# Designing a minibinder for a Planifilum PrcB-like protein

The target was the protease stability complex PrcB-like protein from Planifilum, possibly a single domain of it: MEDKRREPAPFQLITRDEEKKLPSPVVRWIASAKAKRGTHLFTYDDRQYLLITAGVRPNPGYRLTLSQIRSGKQGWEIVVKESGPQPGKVYPQVLFVPYLLGEVRKTVKVIEEGTGKPFGADRDPDAPLQ

The starting minibinder had 89 residues: MDPVEEKLRRQGLIVLDVFLEEGRISREEYERYRRRILRAIREARRRGGLPRPIKLGADVVPFYFRPDGKEPTDEEIREAAREYLRENR

The two are predicted to dock like this:
Amino acid sequence: MEDKRREPAPFQLITRDEEKKLPSPVVRWIASAKAKRGTHLFTYDDRQYLLITAGVRPNPGYRLTLSQIRSGKQGWEIVVKESGPQPGKVYPQVLFVPYLLGEVRKTVKVIEEGTGKPFGADRDPDAPLQ
Amino acid sequence: MDPVEEKLRRQGLIVLDVFLEEGRISREEYERYRRRILRAIREARRRGGLPRPIKLGADVVPFYFRPDGKEPTDEEIREAAREYLRENR
């Protein structure tokens, strides 16, 4: 029986339904971290979670999407794109936090699509988020 | 009544009408929620501000805007309310 884990994806998205089933410490960490734009790592029970968040946005017209997972010269890259509200649409005036959650199995960098910069580049991408 | 208050009242009632039409709320809830919405708008406008999203049971009713700054039409508000109901079943 061959062990499939030796070639795991470096980053596996966790859906909102799966997120509800995560251990309480992980759920609490997500809640505490997601308002601060950037990337956050958390290790619990031998699993490593990556939270990629745009931070607080003024309406739900903002979205954060996973564009690509790729292998580069310096290791694995997770490419993400933030999009804003469409001019011809109507939106509710409520705060929104676009984020992606996943499990990481290898060292990854999170890259902003279009610019090629580390996501959250107005901050040191290696620094803990505040 | 100031023009902003009039627009907010119209918007809130359109949303509530959609909730009633789609069966999300009862006629009894409609009358209770109508009074709550109108009171919240009046109080916010008395302070020169805008109302926060209004809680109606399990739902939260926001006020709507266009990113280009133009006023939403009645049809746009109705469709936004219907979309909310589809997304929050």

The site comprised the target's K89–P92 strand, its flanking loops (P85–G88 and Q93–L95), and the nearby P58–P60 loop. Initially, binder F63 and F65 made backbone hydrogen bonds to target Q93 and Y91, with binder P62, Y64, P67 and E76 adding packing. All structures and effects here were computed by a prediction model, and real binding may differ. Each round mutated the baseline, the best design up to that point.

## Round 1

I54->V shortened a binder strand residue with no persistent target contact, and Y64->Q replaced a strand aromatic lying against target V90, Y91 and P92. The variant ranked lower and could not be placed reliably. Glutamine probably covered this nonpolar patch poorly, though the two mutations were not separated.

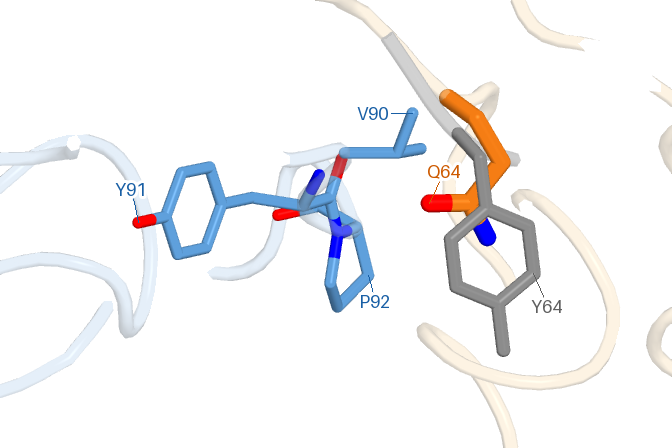
Y64->Q beside target V90, Y91 and P92, with the old side chain gray, the new one orange and target residues blue. The close-ups each come from a single predicted structure, whose polar contacts are dashed; some don't hold up in repeat predictions, and the text doesn't count them.

## Round 2

L50->D changed a non-contacting binder loop residue, while P67->A replaced a loop proline resting on target P85 and Y91. The modelled interface improved greatly, and both mutations entered the baseline.

A67 kept that packing and gained a backbone hydrogen bond to target K89, while D50 made no lasting contact. Proline lacks an amide hydrogen, so alanine plausibly let the strand pairing extend, although it was not tested alone. Binder R66 also settled onto target V90.

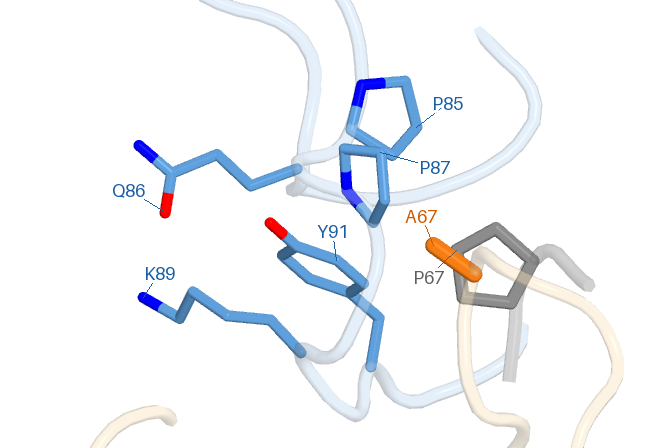
P67->A with target P85, Q86, P87, K89 and Y91.

## Round 3

This round combined R52->T, P53->I, F65->N and E83->R. Binder R52 had no regular partner, P53 touched target L95, F65 packed against target N59 and Y91–Q93, and E83 formed a salt bridge with target K89. The design ranked lower.

N65 kept the backbone bond and hydrogen-bonded to target Q93, but its packing shrank to that residue. T52 and I53 only grazed target Q93, and R83 traded the salt bridge for a bond to target V90's backbone. The new polar contacts apparently did not repay the losses.

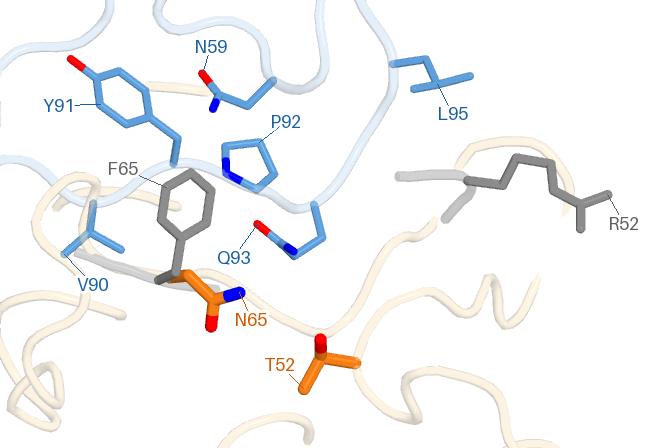
F65->N and R52->T with target N59, V90–Q93 and L95.

## Round 4

E31->R, A58->S and V60->S altered binder helix, loop and strand positions, none in steady contact with the target. They were expected to enhance affinity and were carried forward.

The new residues also stayed off the target. Binder P62 and E76 regained packing on target P92 and V90, while binder P53 and V61 lost theirs on target L95 and V94. These shifts offered no clear explanation.

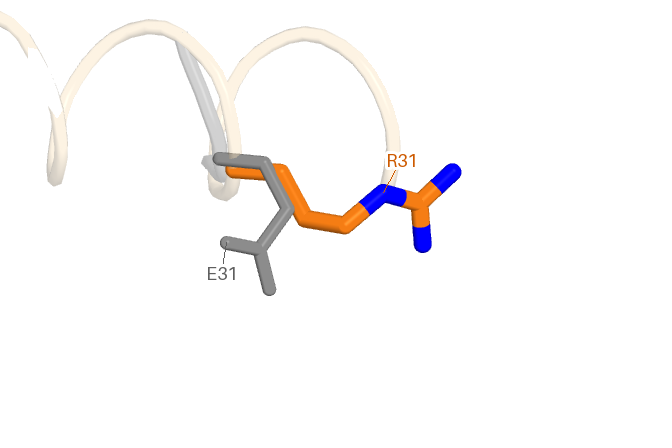
E31->R, with the old binder superposed on the new pose and no target residue near enough to draw.

## Round 5

P62->V, Y64->T and R66->S all fell in binder strands. P62 had touched target P92, Y64 target V90–P92, and R66 target G88 and V90. The modelled interface deteriorated sharply, leaving no dependable pose. Threonine and serine were probably too short to cover the target strand.

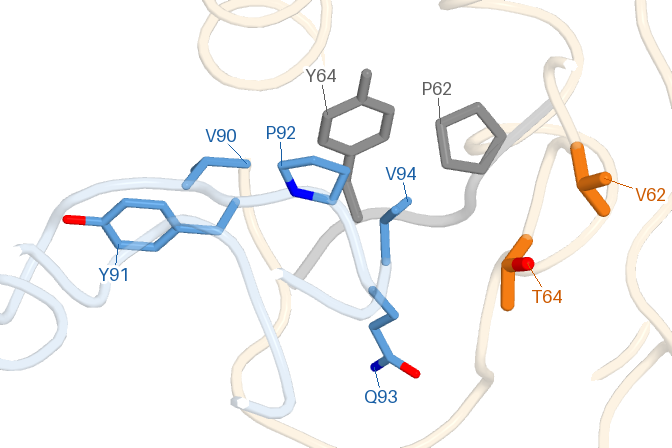
Y64->T and P62->V, overlaid on the baseline pose, with target V90–V94.

## Round 6

F65->H and R66->I changed neighbouring binder strand residues, the first packed against target N59, Y91 and Q93, the second against target G88 and V90. The pair ranked much lower, and its placement was uncertain. A more polar ring and a shorter, branched side chain may each have fitted poorly.

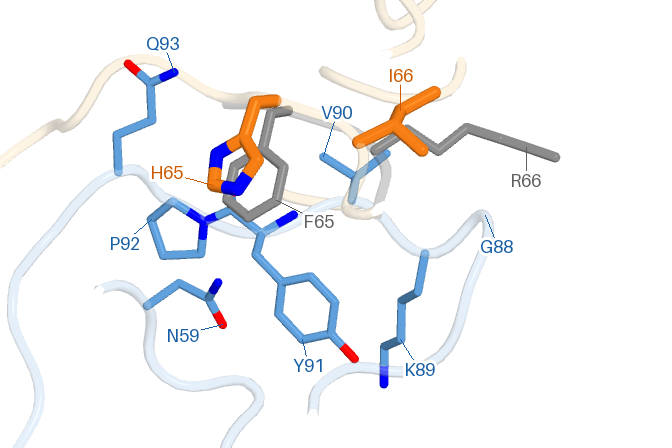
F65->H and R66->I with target N59 and G88–Q93.

## Round 7

A67->V enlarged the binder residue beside target P85, K89 and Y91. In the third helix, E83->D changed a residue now free of contacts, and Y84->F one touching target P92. Together they were expected to reduce affinity substantially.

V67 additionally reached target Q86 and P87, F84 added target P60 and V94, and D83 remained unengaged. However, binder D68 lost its packing on target P87 and its bond to the G88 backbone. Extra bulk at 67 may have displaced the binder loop.

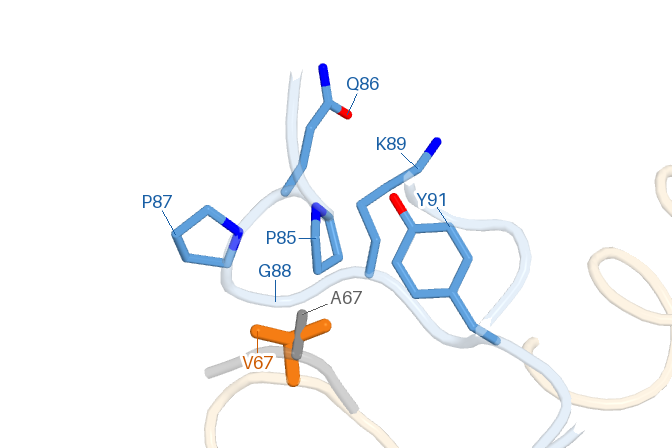
A67->V with target P85–K89 and Y91.

## Round 8

F65->L removed the binder ring lying on target N59, Y91 and Q93, and A80->M lengthened a helix residue facing target V90. The ranking dropped steeply.

L65 retained the backbone bond but packed only on target Q93. M80 reached target V90 and Y91, while binder Y64 lost Y91 and binder R66 lost V90. Leucine likely underfilled the ring's place, and methionine may have crowded its neighbours.

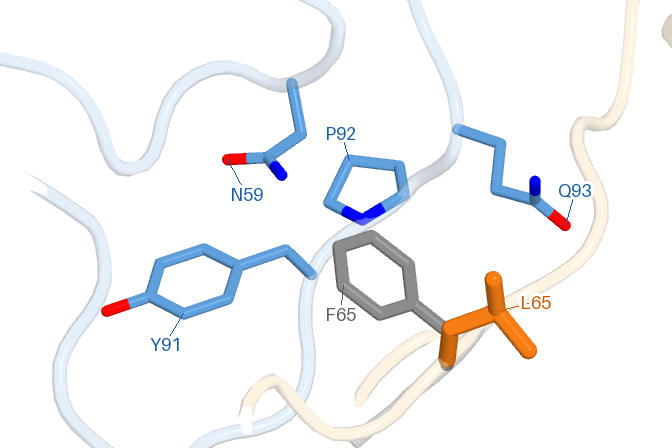
F65->L with target N59 and Y91–Q93.

## Round 9

The mutations were P53->L, Y64->L and E76->V. Binder P53 had brushed target Q93 and V94, Y64 covered target V90–P92, and helix residue E76 touched target V90. The modelled interface deteriorated markedly.

L53 made no stable contact, V76 kept target V90, and L64 lost target Y91. Binder A67 also lost Y91 and its backbone bond to target K89. Hydrophobicity alone seemed insufficient at 64.

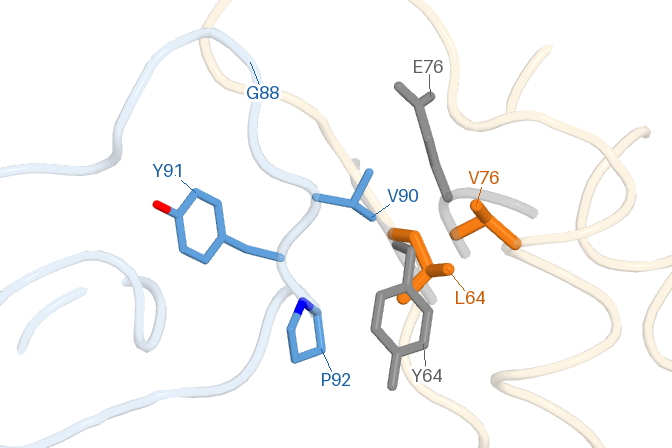
Y64->L and E76->V with target G88 and V90–P92.

## Round 10

A67->G and D68->E altered the binder loop that met target P85, P87–K89 and Y91. In the helix, I77->F changed a non-contacting residue and A80->V one facing target V90. This variant ranked far lower and had no convincing pose. Glycine may have loosened the loop, but any of the four could have contributed.

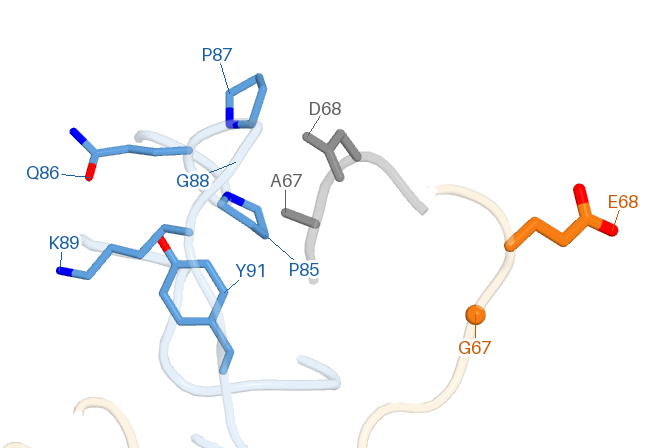
A67->G and D68->E, overlaid on the baseline pose, with target P85–K89 and Y91.

## Round 11

V4->I and Q11->N in the binder's first helix, and D59->L in a strand, changed residues without steady contacts. P53->S replaced one that skimmed target Q93 and V94. The design ranked higher and became the baseline.

None of the new residues engaged the target. Instead, binder R52 hydrogen-bonded to the backbone of target P58 and packed on Q93. Binder A67 gained target P87, while binder D68 lost its bond to target G88. Removing proline 53 may have freed neighbouring R52, though the mutations were not separated.

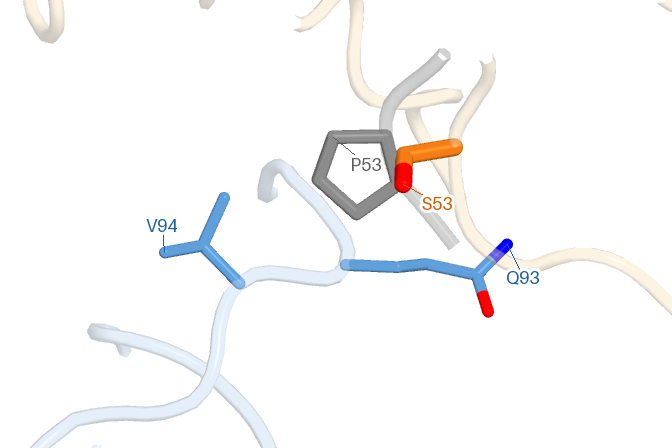
P53->S with target Q93 and V94.

## Round 12

F63->Y changed a binder loop residue whose backbone bonded to target Q93, and A67->L enlarged the residue beside target P85, P87, K89 and Y91. Predicted affinity fell.

Both backbone bonds survived, but L67 lost target Y91 and binder R52 lost target P58. New hydrogen bonds from binder D50 and R52 to target Q93, and a salt bridge between binder E87 and target R63, did not compensate. Leucine was perhaps too bulky for alanine's niche.

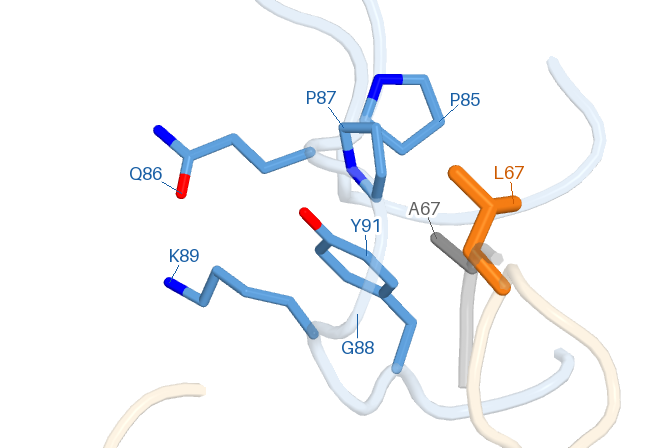
A67->L with target P85–K89 and Y91.

## Round 13

R66->L, A80->R and E83->W changed binder residues that touched, respectively, target G88 and V90, V90 alone, and, faintly, K89. The variant ranked well below the baseline and could not be docked with confidence. Arginine and tryptophan may have overfilled the space between the binder helix and the target.

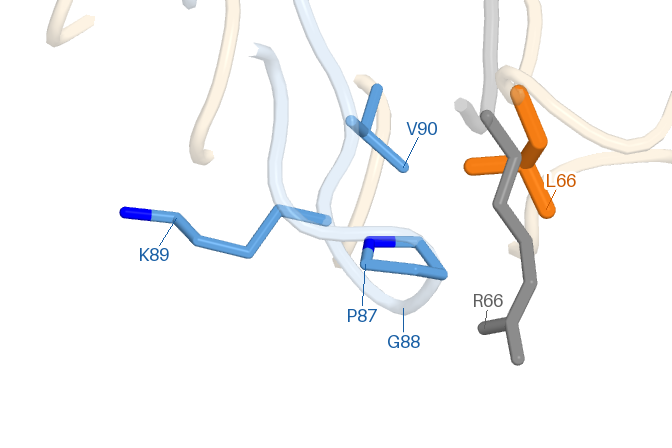
R66->L, overlaid on the baseline pose, with target P87–V90.

## Round 14

F63->Y, D68->F and E76->W placed aromatics at binder positions contacting target Q93, P87 and V90, respectively. D68 had both packed on P87 and bonded to its backbone. A large loss of affinity was predicted, with no trustworthy pose. Large rings at 68 and 76 possibly disrupted the fit around the target's turn.

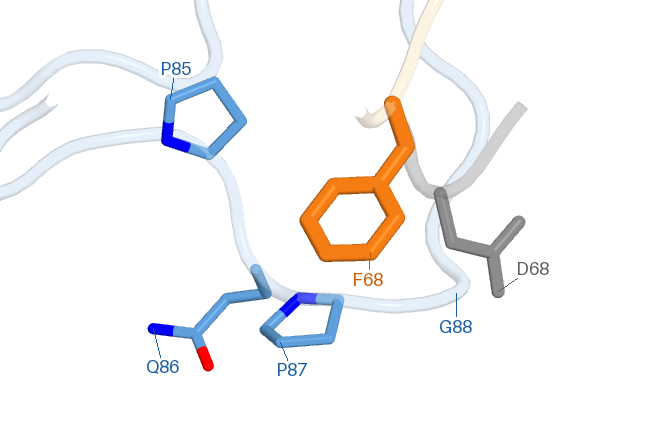
D68->F with target P85–G88.

## Round 15

K7->R changed a non-contacting binder helix residue, and Y64->M replaced the ring spanning target V90–P92. The modelled interface deteriorated.

R7 stayed clear of the target, and M64 reached only target P92. Binder F65 lost target N59 and Y91, and binder Y84 lost target P60, suggesting that the tyrosine at 64 had also supported neighbouring contacts.

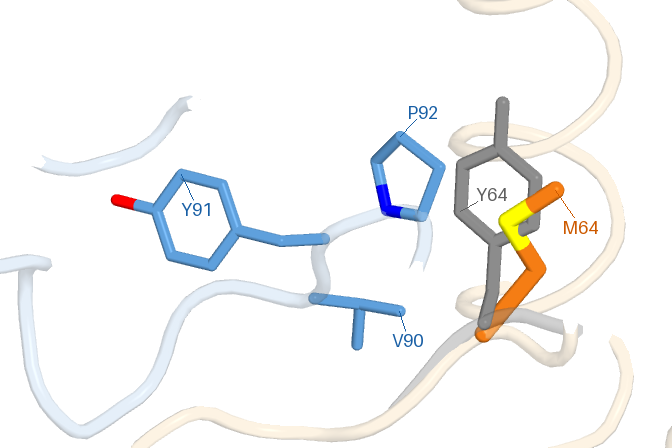
Y64->M with target V90, Y91 and P92.

## Round 16

K7->R and Y64->M, the latter again removing the ring over target V90–P92, were joined by S58->G at a non-contacting binder loop position. This too ranked below the baseline. The same contacts disappeared, and G58 added none, so glycine did not appear to offset the other mutations.

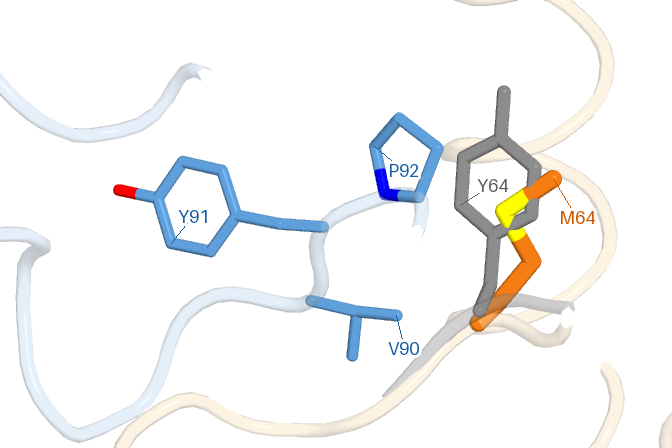
Y64->M beside target V90–P92.

## Round 17

This round made R52->M, R66->E, E76->M and A80->M. Binder R52 had engaged target P58 and Q93, R66 target G88 and V90, and both helix residues target V90. Affinity was expected to drop greatly, and no reliable pose emerged. Methionine could not reproduce R52's side-chain hydrogen bonding, and the other changes probably disturbed packing around target V90.

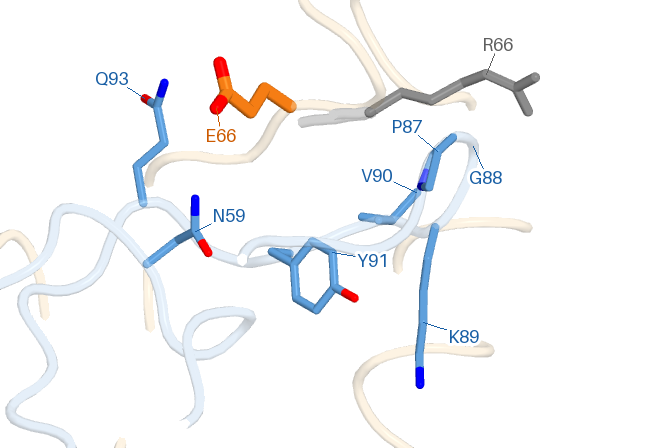
R66->E with target N59, P87–Y91 and Q93.

## What the target wants

The best design came from round 11 and retained the mutations of rounds 2 and 4. It ranked far above the start, with a confidently predicted interface: MDPIEEKLRRNGLIVLDVFLEEGRISREEYRRYRRRILRAIREARRRGGDPRSIKLGSLSVPFYFRADGKEPTDEEIREAAREYLRENR

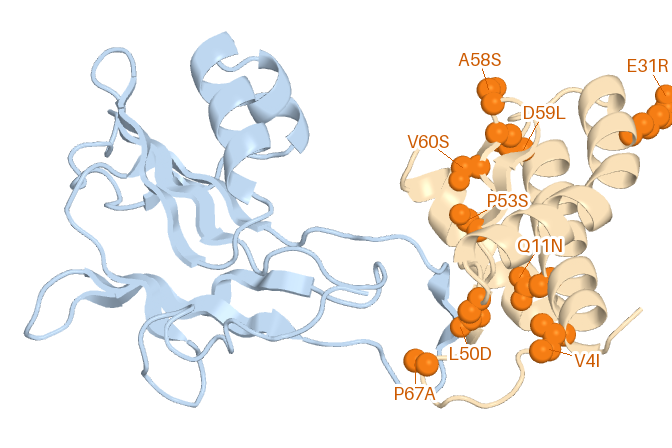
The final complex, with the target pale blue, the binder pale orange and side chains differing from the start as orange spheres.

The predictions favor a binder that pairs along the target's exposed strand, with backbone hydrogen bonds from binder 63, 65, 67 and 68 to target Q93, Y91, K89 and P87. They favor aromatics at the centre: tyrosine at 64 over target V90–P92, and phenylalanine at 65 against target N59, Y91 and Q93. Position 67 appears to need alanine's small side chain and free amide.

Around this core, binder R66, P72, E76 and a small A80 enclosed target V90, binder P62 and Y84 covered target P92 and V94, and binder R52 reached the backbone of target P58. The predictions argue against non-aromatic residues at 64 or 65, replacing R66, and adding bulk at 67, 68 or 80. Since every round combined mutations, these preferences remain inferences from recurring patterns.